# Fitting a nanobody to a GrlR family protein

A lysine stands out beside a largely nonpolar patch of β-strands on the target, a GrlR family regulatory protein from Herbaspirillum. The starting nanobody meets it with an aspartate and covers the patch with its three binding loops, CDR1 to CDR3. All structures and binding effects here are computed, not observed.

Target sequence: MKDGFYKVAFHALQPGSGGVVVLRDGQVQGADPQFLYSGSLTQSGDNLSASLTIAGYVPGATSVFGTGGNKFQLQVTGKASGSGFQLSGNSPVPGQPPIQIHGTLIAQLPL

Starting nanobody: QVQLQESGGGLVQAGGSLRLSCAASGNLFDFILMGWYRQAPGKEREFVAAIIIPGLTYYADSVKGRFTISRDNAKNTVYLQMNSLKPEDTAVYYCASLIDDYWGQGTQVTVSS

The two are predicted to dock like this:
Amino acid sequence: MKDGFYKVAFHALQPGSGGVVVLRDGQVQGADPQFLYSGSLTQSGDNLSASLTIAGYVPGATSVFGTGGNKFQLQVTGKASGSGFQLSGNSPVPGQPPIQIHGTLIAQLPL
Amino acid sequence: QVQLQESGGGLVQAGGSLRLSCAASGNLFDFILMGWYRQAPGKEREFVAAIIIPGLTYYADSVKGRFTISRDNAKNTVYLQMNSLKPEDTAVYYCASLIDDYWGQGTQVTVSS
């Protein structure tokens, strides 16, 4: 994976507006209008694995899982493809379909 | 449709300060990643600073420590505070919404020695 800014789209129980993440030296930081993302990403060949902490930063934040703004963890795996990626993981809510995450490179670092 | 309008440019002495503003209208999703770029005559447009809502910031090495990007989400406005200006900072400064590649018309900053 190239270090850079990525536009991300989420598909889960509810549609999400999407967000932006920055990948730098295996570290992930990002946000959307309601949530902050923080964590790490590891890569072996084309295989990706990420461990993320998700926390709301606005009153009344509602996740794509229908949960509120309280902090939770998300584990996702998938594939790098071209200058983007596709990841999936289990919902933090039992019985929900998995989240699908698609990323597209906006700009490579260093800018 | 996204509209971006820069203001606050002008002529300033080296060592001085200016504050640029970028008034934005449109969908909040389009403003998740906002940035400032600059272009001097005959040069390629270069990155200056970026901000992710709610406040993650990134800077080019040439401006780090001198420039500060910020935002006021209630006013839908992004700012660039430029301190300790140098003649090398002379350029047209552009505000941009980088998710969907929207750009303002630019504002001229001229730093005299």

Numbering is sequential along each chain and follows no antibody scheme. Each round changes the current lead, the best nanobody so far.

## Around the target's Val20 and Gln29

Round 1 makes L56Q/I99M. The binder's Leu56 rests on the target's Gln29, and its Ile99 on Lys7 and Val20. Owing to these changes, the complex is predicted to weaken greatly. No reliable pose emerges, so neither change can be singled out.

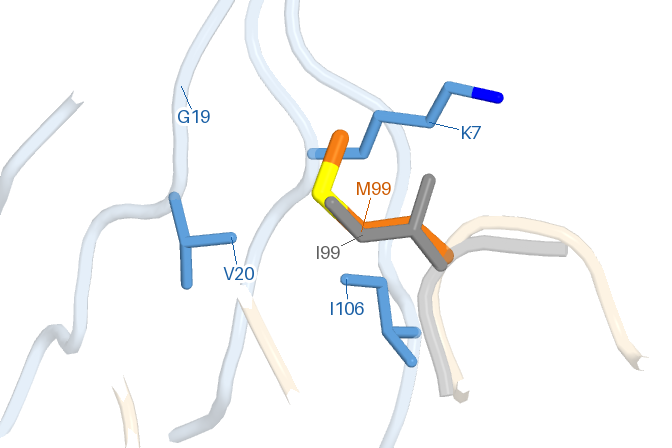
I99M beside target Lys7 and Val20, with the old side chain gray, the new one orange and target residues blue. Dashes in these pictures mark polar contacts in a single prediction; a bond that most other predictions lack is treated as absent in the text.

Round 2 tries L33M/L56K. Leu33 nestles against target Phe5, Val20 and Ile106, while Leu56 meets Gln29. The modelled variant looks like a far worse binder than the current lead. Its placement is uncertain; two long, flexible side chains may fit less snugly than the leucines.

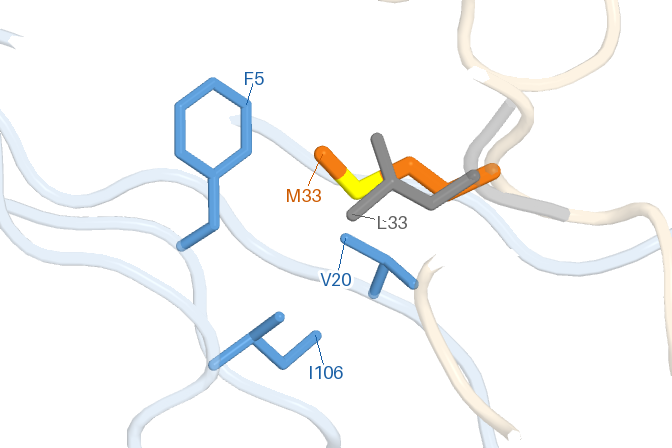
L33M among target Phe5, Val20 and Ile106.

Round 3, P54W/L56Y, puts aromatic rings where Pro54 touches target Leu36 and Leu56 touches Gln29. With both applied, predicted binding is sharply reduced. The model settles on no pose, perhaps because the rings crowd CDR2 or the loop needs its proline.

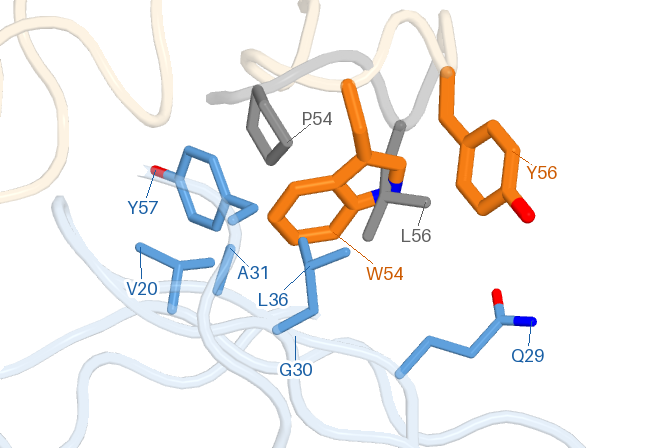
P54W/L56Y near target Gln29, Leu36 and Tyr57.

Round 4 introduces I32E/I99V. Ile32 lies against target Val20 and Pro33, and Ile99 against Lys7 and Val20. Placed in the current lead, the pair shifts computed binding very unfavorably. No dependable contacts can be read, though burying a charge against nonpolar residues is a plausible cost.

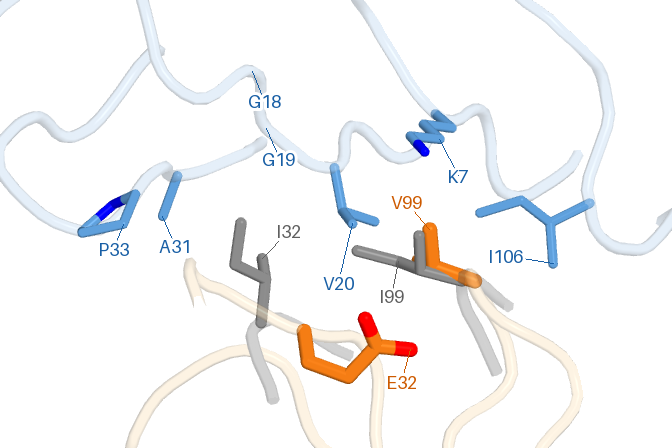
I32E/I99V near target Lys7, Val20 and Pro33.

Round 5, L33V/I99Y, shrinks the residue on target Phe5, Val20 and Ile106 and enlarges the one on Lys7 and Val20. As a result, the complex is expected to weaken severely. It has no convincing pose; valine might leave a gap, or tyrosine might lack room.

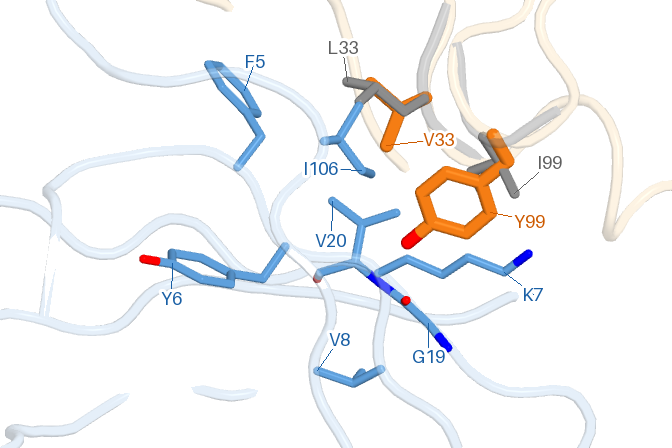
L33V/I99Y laid onto the earlier pose, near target Phe5, Lys7 and Val20.

Round 6 makes I53V/L56M. Ile53 only grazes target Ala31, Asp32 and Tyr57, while Leu56 sits on Gln29. The variant is predicted to bind better and becomes the current lead. Val53 meets target Leu36, and Met56 spans Gln29 and Gly30, although binder Tyr58 loses Val22. Unbranched methionine may lie well over the backbone that glycine exposes, but either change could supply the gain.

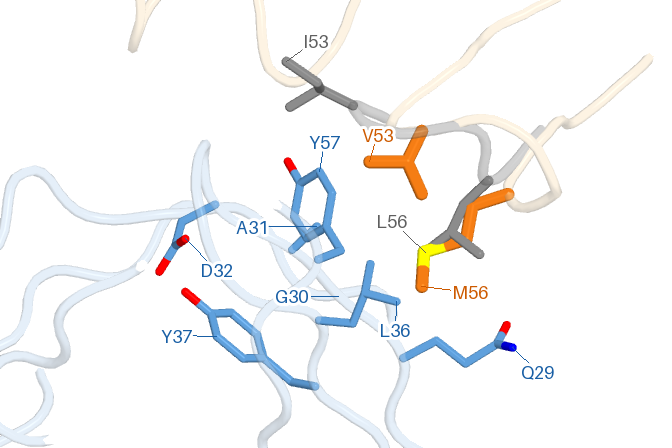
I53V/L56M beside target Gln29, Gly30 and Leu36.

## The target's glycine stretch and Phe5

Round 7 tries I32G/V53I. Ile32 now covers target Gly19, Val20 and Pro33, and Val53 touches Leu36. With these changes applied, modelled binding is reduced. Ile53 reaches target Ala31, Leu36 and Tyr57, and binder Phe31 gains contacts, but Gly32 holds nothing steadily and Phe29 leaves target Ser17 through Gly19. The lost CDR1 packing probably outweighs the additions.

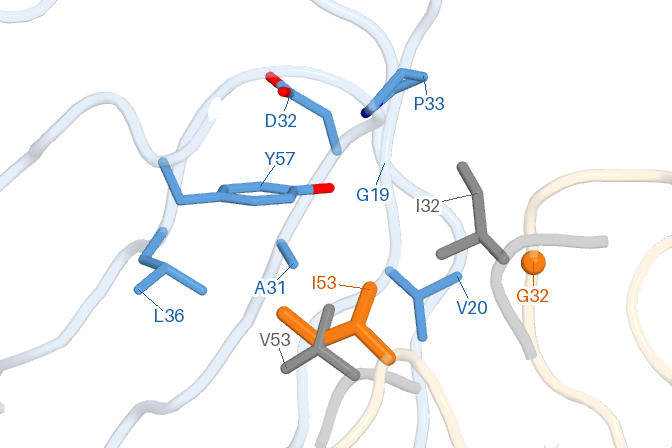
I32G/V53I near target Val20, Pro33 and Leu36.

Round 8 introduces Y58R/L98R. Tyr58 leans on target Phe5, and Leu98 just brushes Ile106. In the current lead, the pair shifts predicted binding far downward. No trustworthy pose remains, and charged arginines probably suit these nonpolar neighbors poorly.

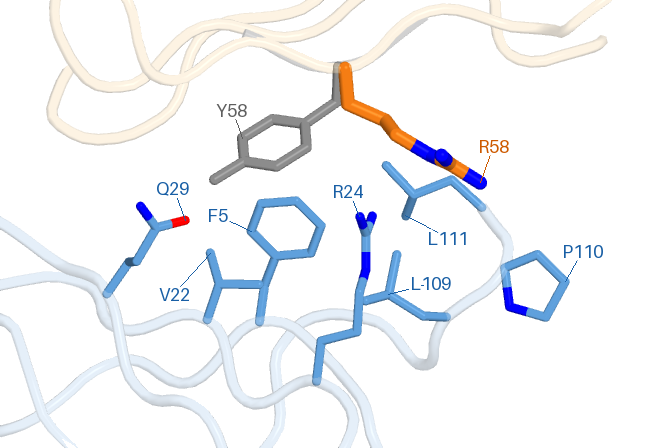
Y58R laid onto the earlier pose, near target Phe5, Val22 and Arg24.

Round 9 makes I52T/M56F. Ile52 bridges target Phe5 and Val20, while Met56 covers Gln29 and Gly30. Owing to the pair, the computed complex weakens greatly and lacks a clear pose. Small, polar threonine may leave the hydrophobic center poorly covered.

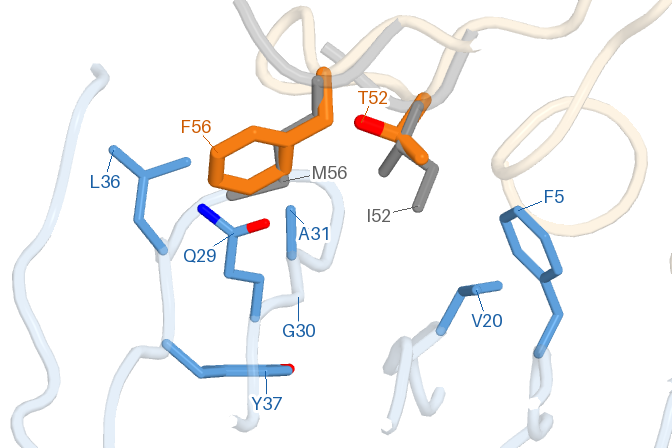
I52T/M56F laid onto the earlier pose, near target Phe5, Val20 and Gln29.

Round 10, I32A/Y58R, alters the isoleucine on target Gly19, Val20 and Pro33 and the tyrosine on Phe5. The variant looks like a much worse binder in the prediction, with no settled placement. Arg58, shared with round 8, is a suspect, although alanine also removes packing surface.

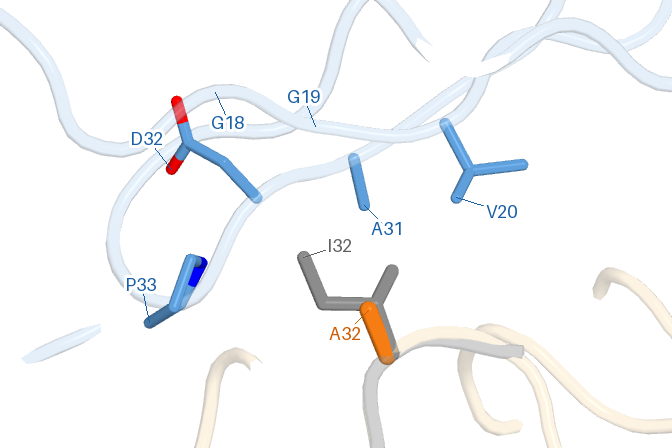
I32A laid onto the earlier pose, near target Gly19, Val20 and Pro33.

Round 11 tries F29R/Y58F. Phe29 lies across target Ser17, Gly18 and Gly19, and Tyr58 meets Phe5. With both applied, expected binding falls steeply, and the pose is unresolved. Losing a flat ring over exposed backbone seems a likelier cause than losing a hydroxyl, but the two are not separated.

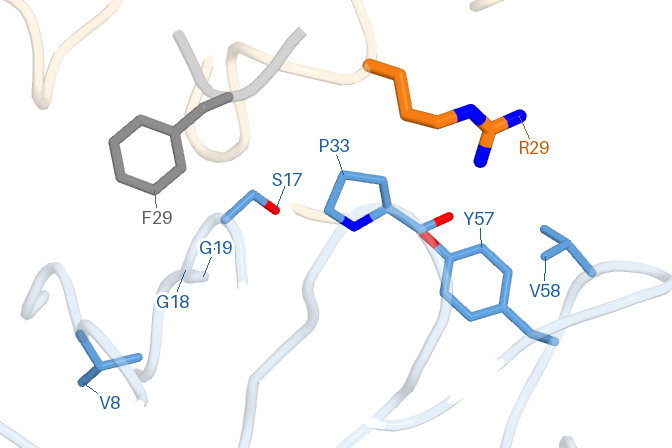
F29R laid onto the earlier pose, near target Ser17, Gly18 and Gly19.

Round 12 introduces F31L/I32L. Phe31 has no lasting contact, whereas Ile32 touches target Gly19, Val20 and Pro33. The pair shifts predicted binding favorably and joins I53V/L56M in the current lead. Leu32 keeps Gly19 and Val20 and trades Pro33 for Asp32, while binder Tyr58 regains target Val22. Leucine's branching may fit better, though Leu31, still without a steady contact, could help indirectly.

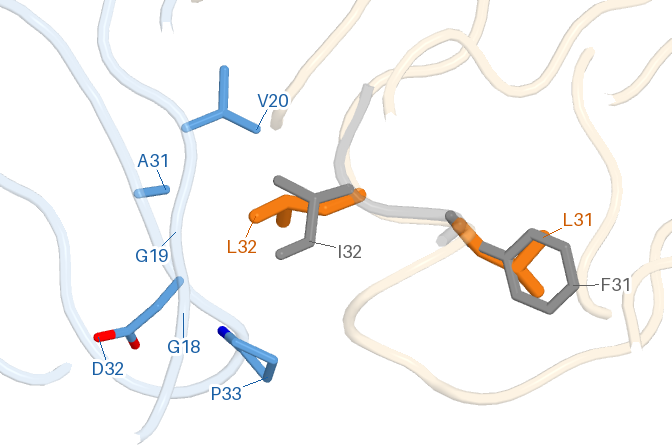
F31L/I32L beside target Gly19, Val20 and Asp32.

## CDR2 and the target's Leu36

Round 13 makes V53P/G55S. Val53 rests on target Leu36, and Gly55 has no steady partner. With this pair, the complex is predicted to weaken. Pro53 moves to target Tyr57, and Pro54 takes over Leu36. Both changes restrict the backbone, which may reshape the loop unhelpfully.

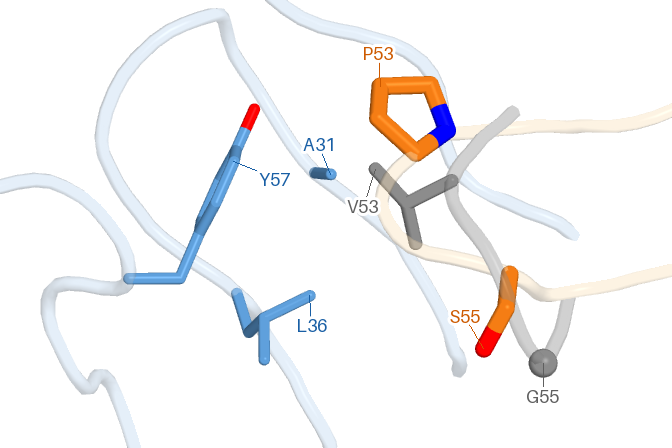
V53P/G55S near target Ala31, Leu36 and Tyr57.

Round 14 tries L28I/M56F. Leu28 touches target Pro33, and Met56 touches Gln29 and Gly30. The modelled variant looks like a worse binder than the current lead. Both positions keep their partners and Phe56 adds Leu36, but binder Leu33 loses target Ile106. A gain at the edge may come at the center's expense.

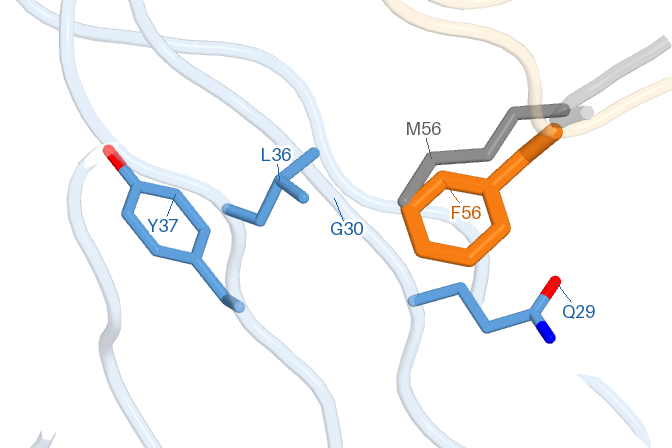
M56F beside target Gln29, Gly30 and Leu36.

Round 15, I52L/M56F, pairs the same methionine replacement with a change to the isoleucine on target Phe5 and Val20. With both applied, computed binding is reduced. Leu52 keeps Val20 but leaves Phe5 for Gly30 and Ala31. Phe56 reaches target Leu36 as Val53 loses it, and Leu33 again loses Ile106, suggesting poorer central packing.

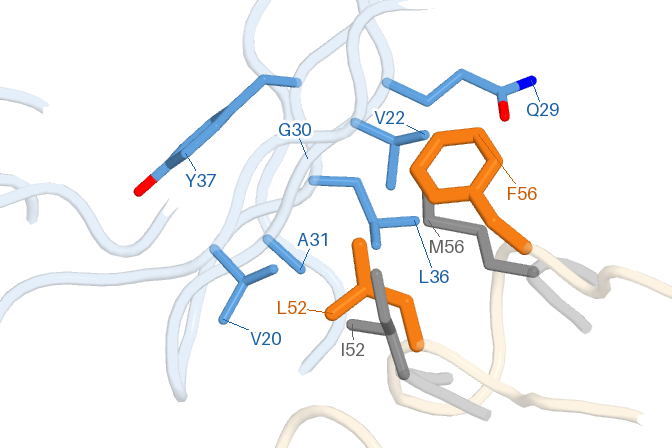
I52L/M56F near target Val20, Gly30 and Leu36.

Round 16 introduces G55S/M56F, changing the unengaged glycine and the methionine on target Gln29 and Gly30. Placed in the current lead, they shift expected binding unfavorably. Ser55 finds no steady partner, while target Leu36 passes from Val53 to Pro54 and Phe56. Other contacts also form, so the contacts alone do not explain the decline.

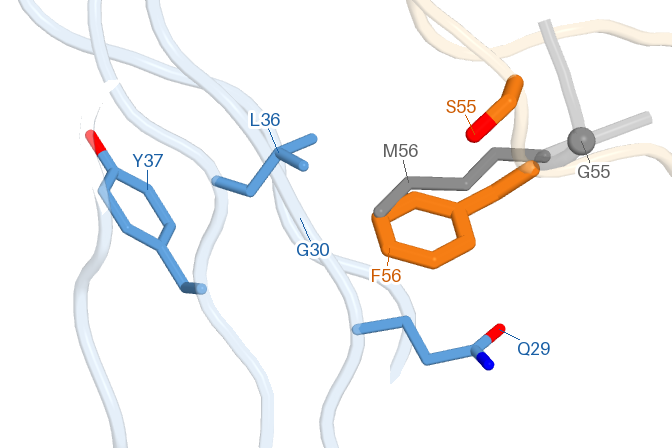
G55S/M56F near target Gln29, Gly30 and Leu36.

## CDR3 and the target's Lys7 and Ile106

Round 17 makes M56F/L98M. Met56 covers target Gln29 and Gly30, and Leu98 skims Ile106. The complex is predicted to stay about as strong as before, and the current lead is kept. Both new residues retain the old contacts; binder Ala50 gains target Phe5, while binder Lys64 nears the like-charged target Arg24. These effects may cancel, and Phe56 appears tolerable in this setting.

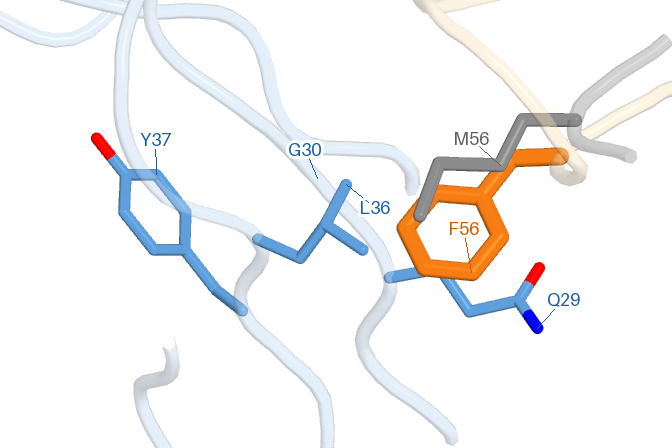
M56F near target Gln29, Gly30 and Tyr37.

Round 18 tries Y58L/D100Q. Tyr58 contacts target Phe5 and Val22, and Asp100 forms a salt bridge with Lys7. The variant looks like a far worse binder in the model. Leu58 keeps only Phe5, Gln100 holds nothing steadily, and Leu33 loses Ile106. Losing the charge pair and thinning the packing could both contribute.

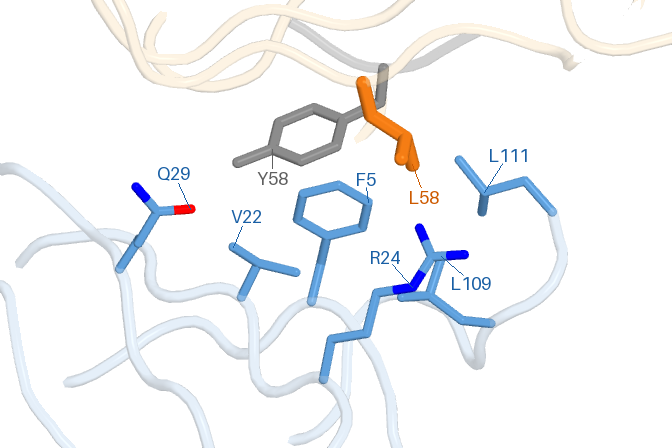
Y58L beside target Phe5 and Val22.

Round 19 introduces L33I/I99Q. Leu33 meets target Phe5, Val20 and Ile106, and Ile99 now rests on Val20. With the pair applied, predicted binding is greatly reduced. Ile33 misses Ile106, Gln99 only skims the surface, and binder Leu28 and Phe29 lose their grip on target Pro33, Gly18 and Gly19. A poorer central fit may unseat CDR1.

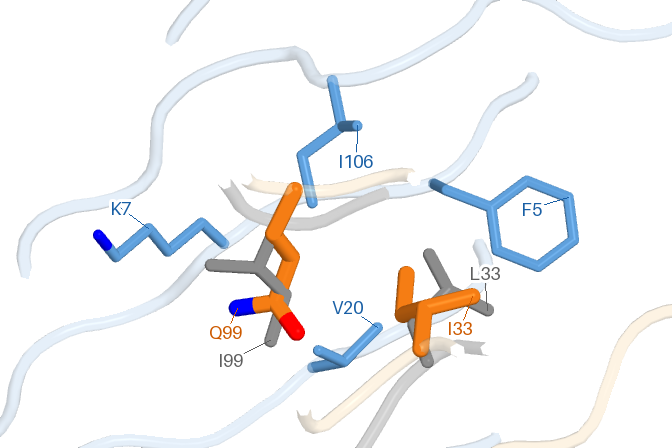
L33I/I99Q among target Phe5, Lys7, Val20 and Ile106.

## The whole interface

The best design comes from round 12 and carries F31L/I32L/I53V/L56M. It is predicted to bind far better than the start, with a confidently modelled interface.

Final nanobody: QVQLQESGGGLVQAGGSLRLSCAASGNLFDLLLMGWYRQAPGKEREFVAAIIVPGMTYYADSVKGRFTISRDNAKNTVYLQMNSLKPEDTAVYYCASLIDDYWGQGTQVTVSS

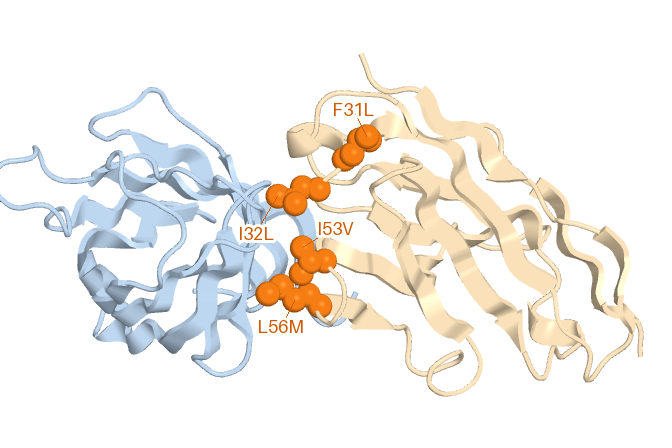
The final complex, with the target pale blue, the binder pale orange and side chains that differ from the start as orange spheres.

The predictions favor a binder that surrounds target Val20 with medium aliphatic side chains: Leu32, Leu33, Ile52 and Ile99. Around these, they favor aromatic Phe29 over target Gly18 and Gly19, aromatic Tyr58 against Phe5 and Val22, and acidic Asp100 opposite Lys7. Nonpolar residues complete the rim, with binder Leu28 on target Pro33, Phe47 on Leu111, Val53 on Leu36 and flexible Met56 along Gln29 and Gly30.

Because changes come in pairs, preferences at single positions remain inferences. Still, the predictions argue against putting polar or charged groups into the hydrophobic center, shrinking its side chains, giving up the salt bridge, or stiffening CDR2. A larger ring at binder position 56 can add contacts, yet no variant carrying one improves predicted binding.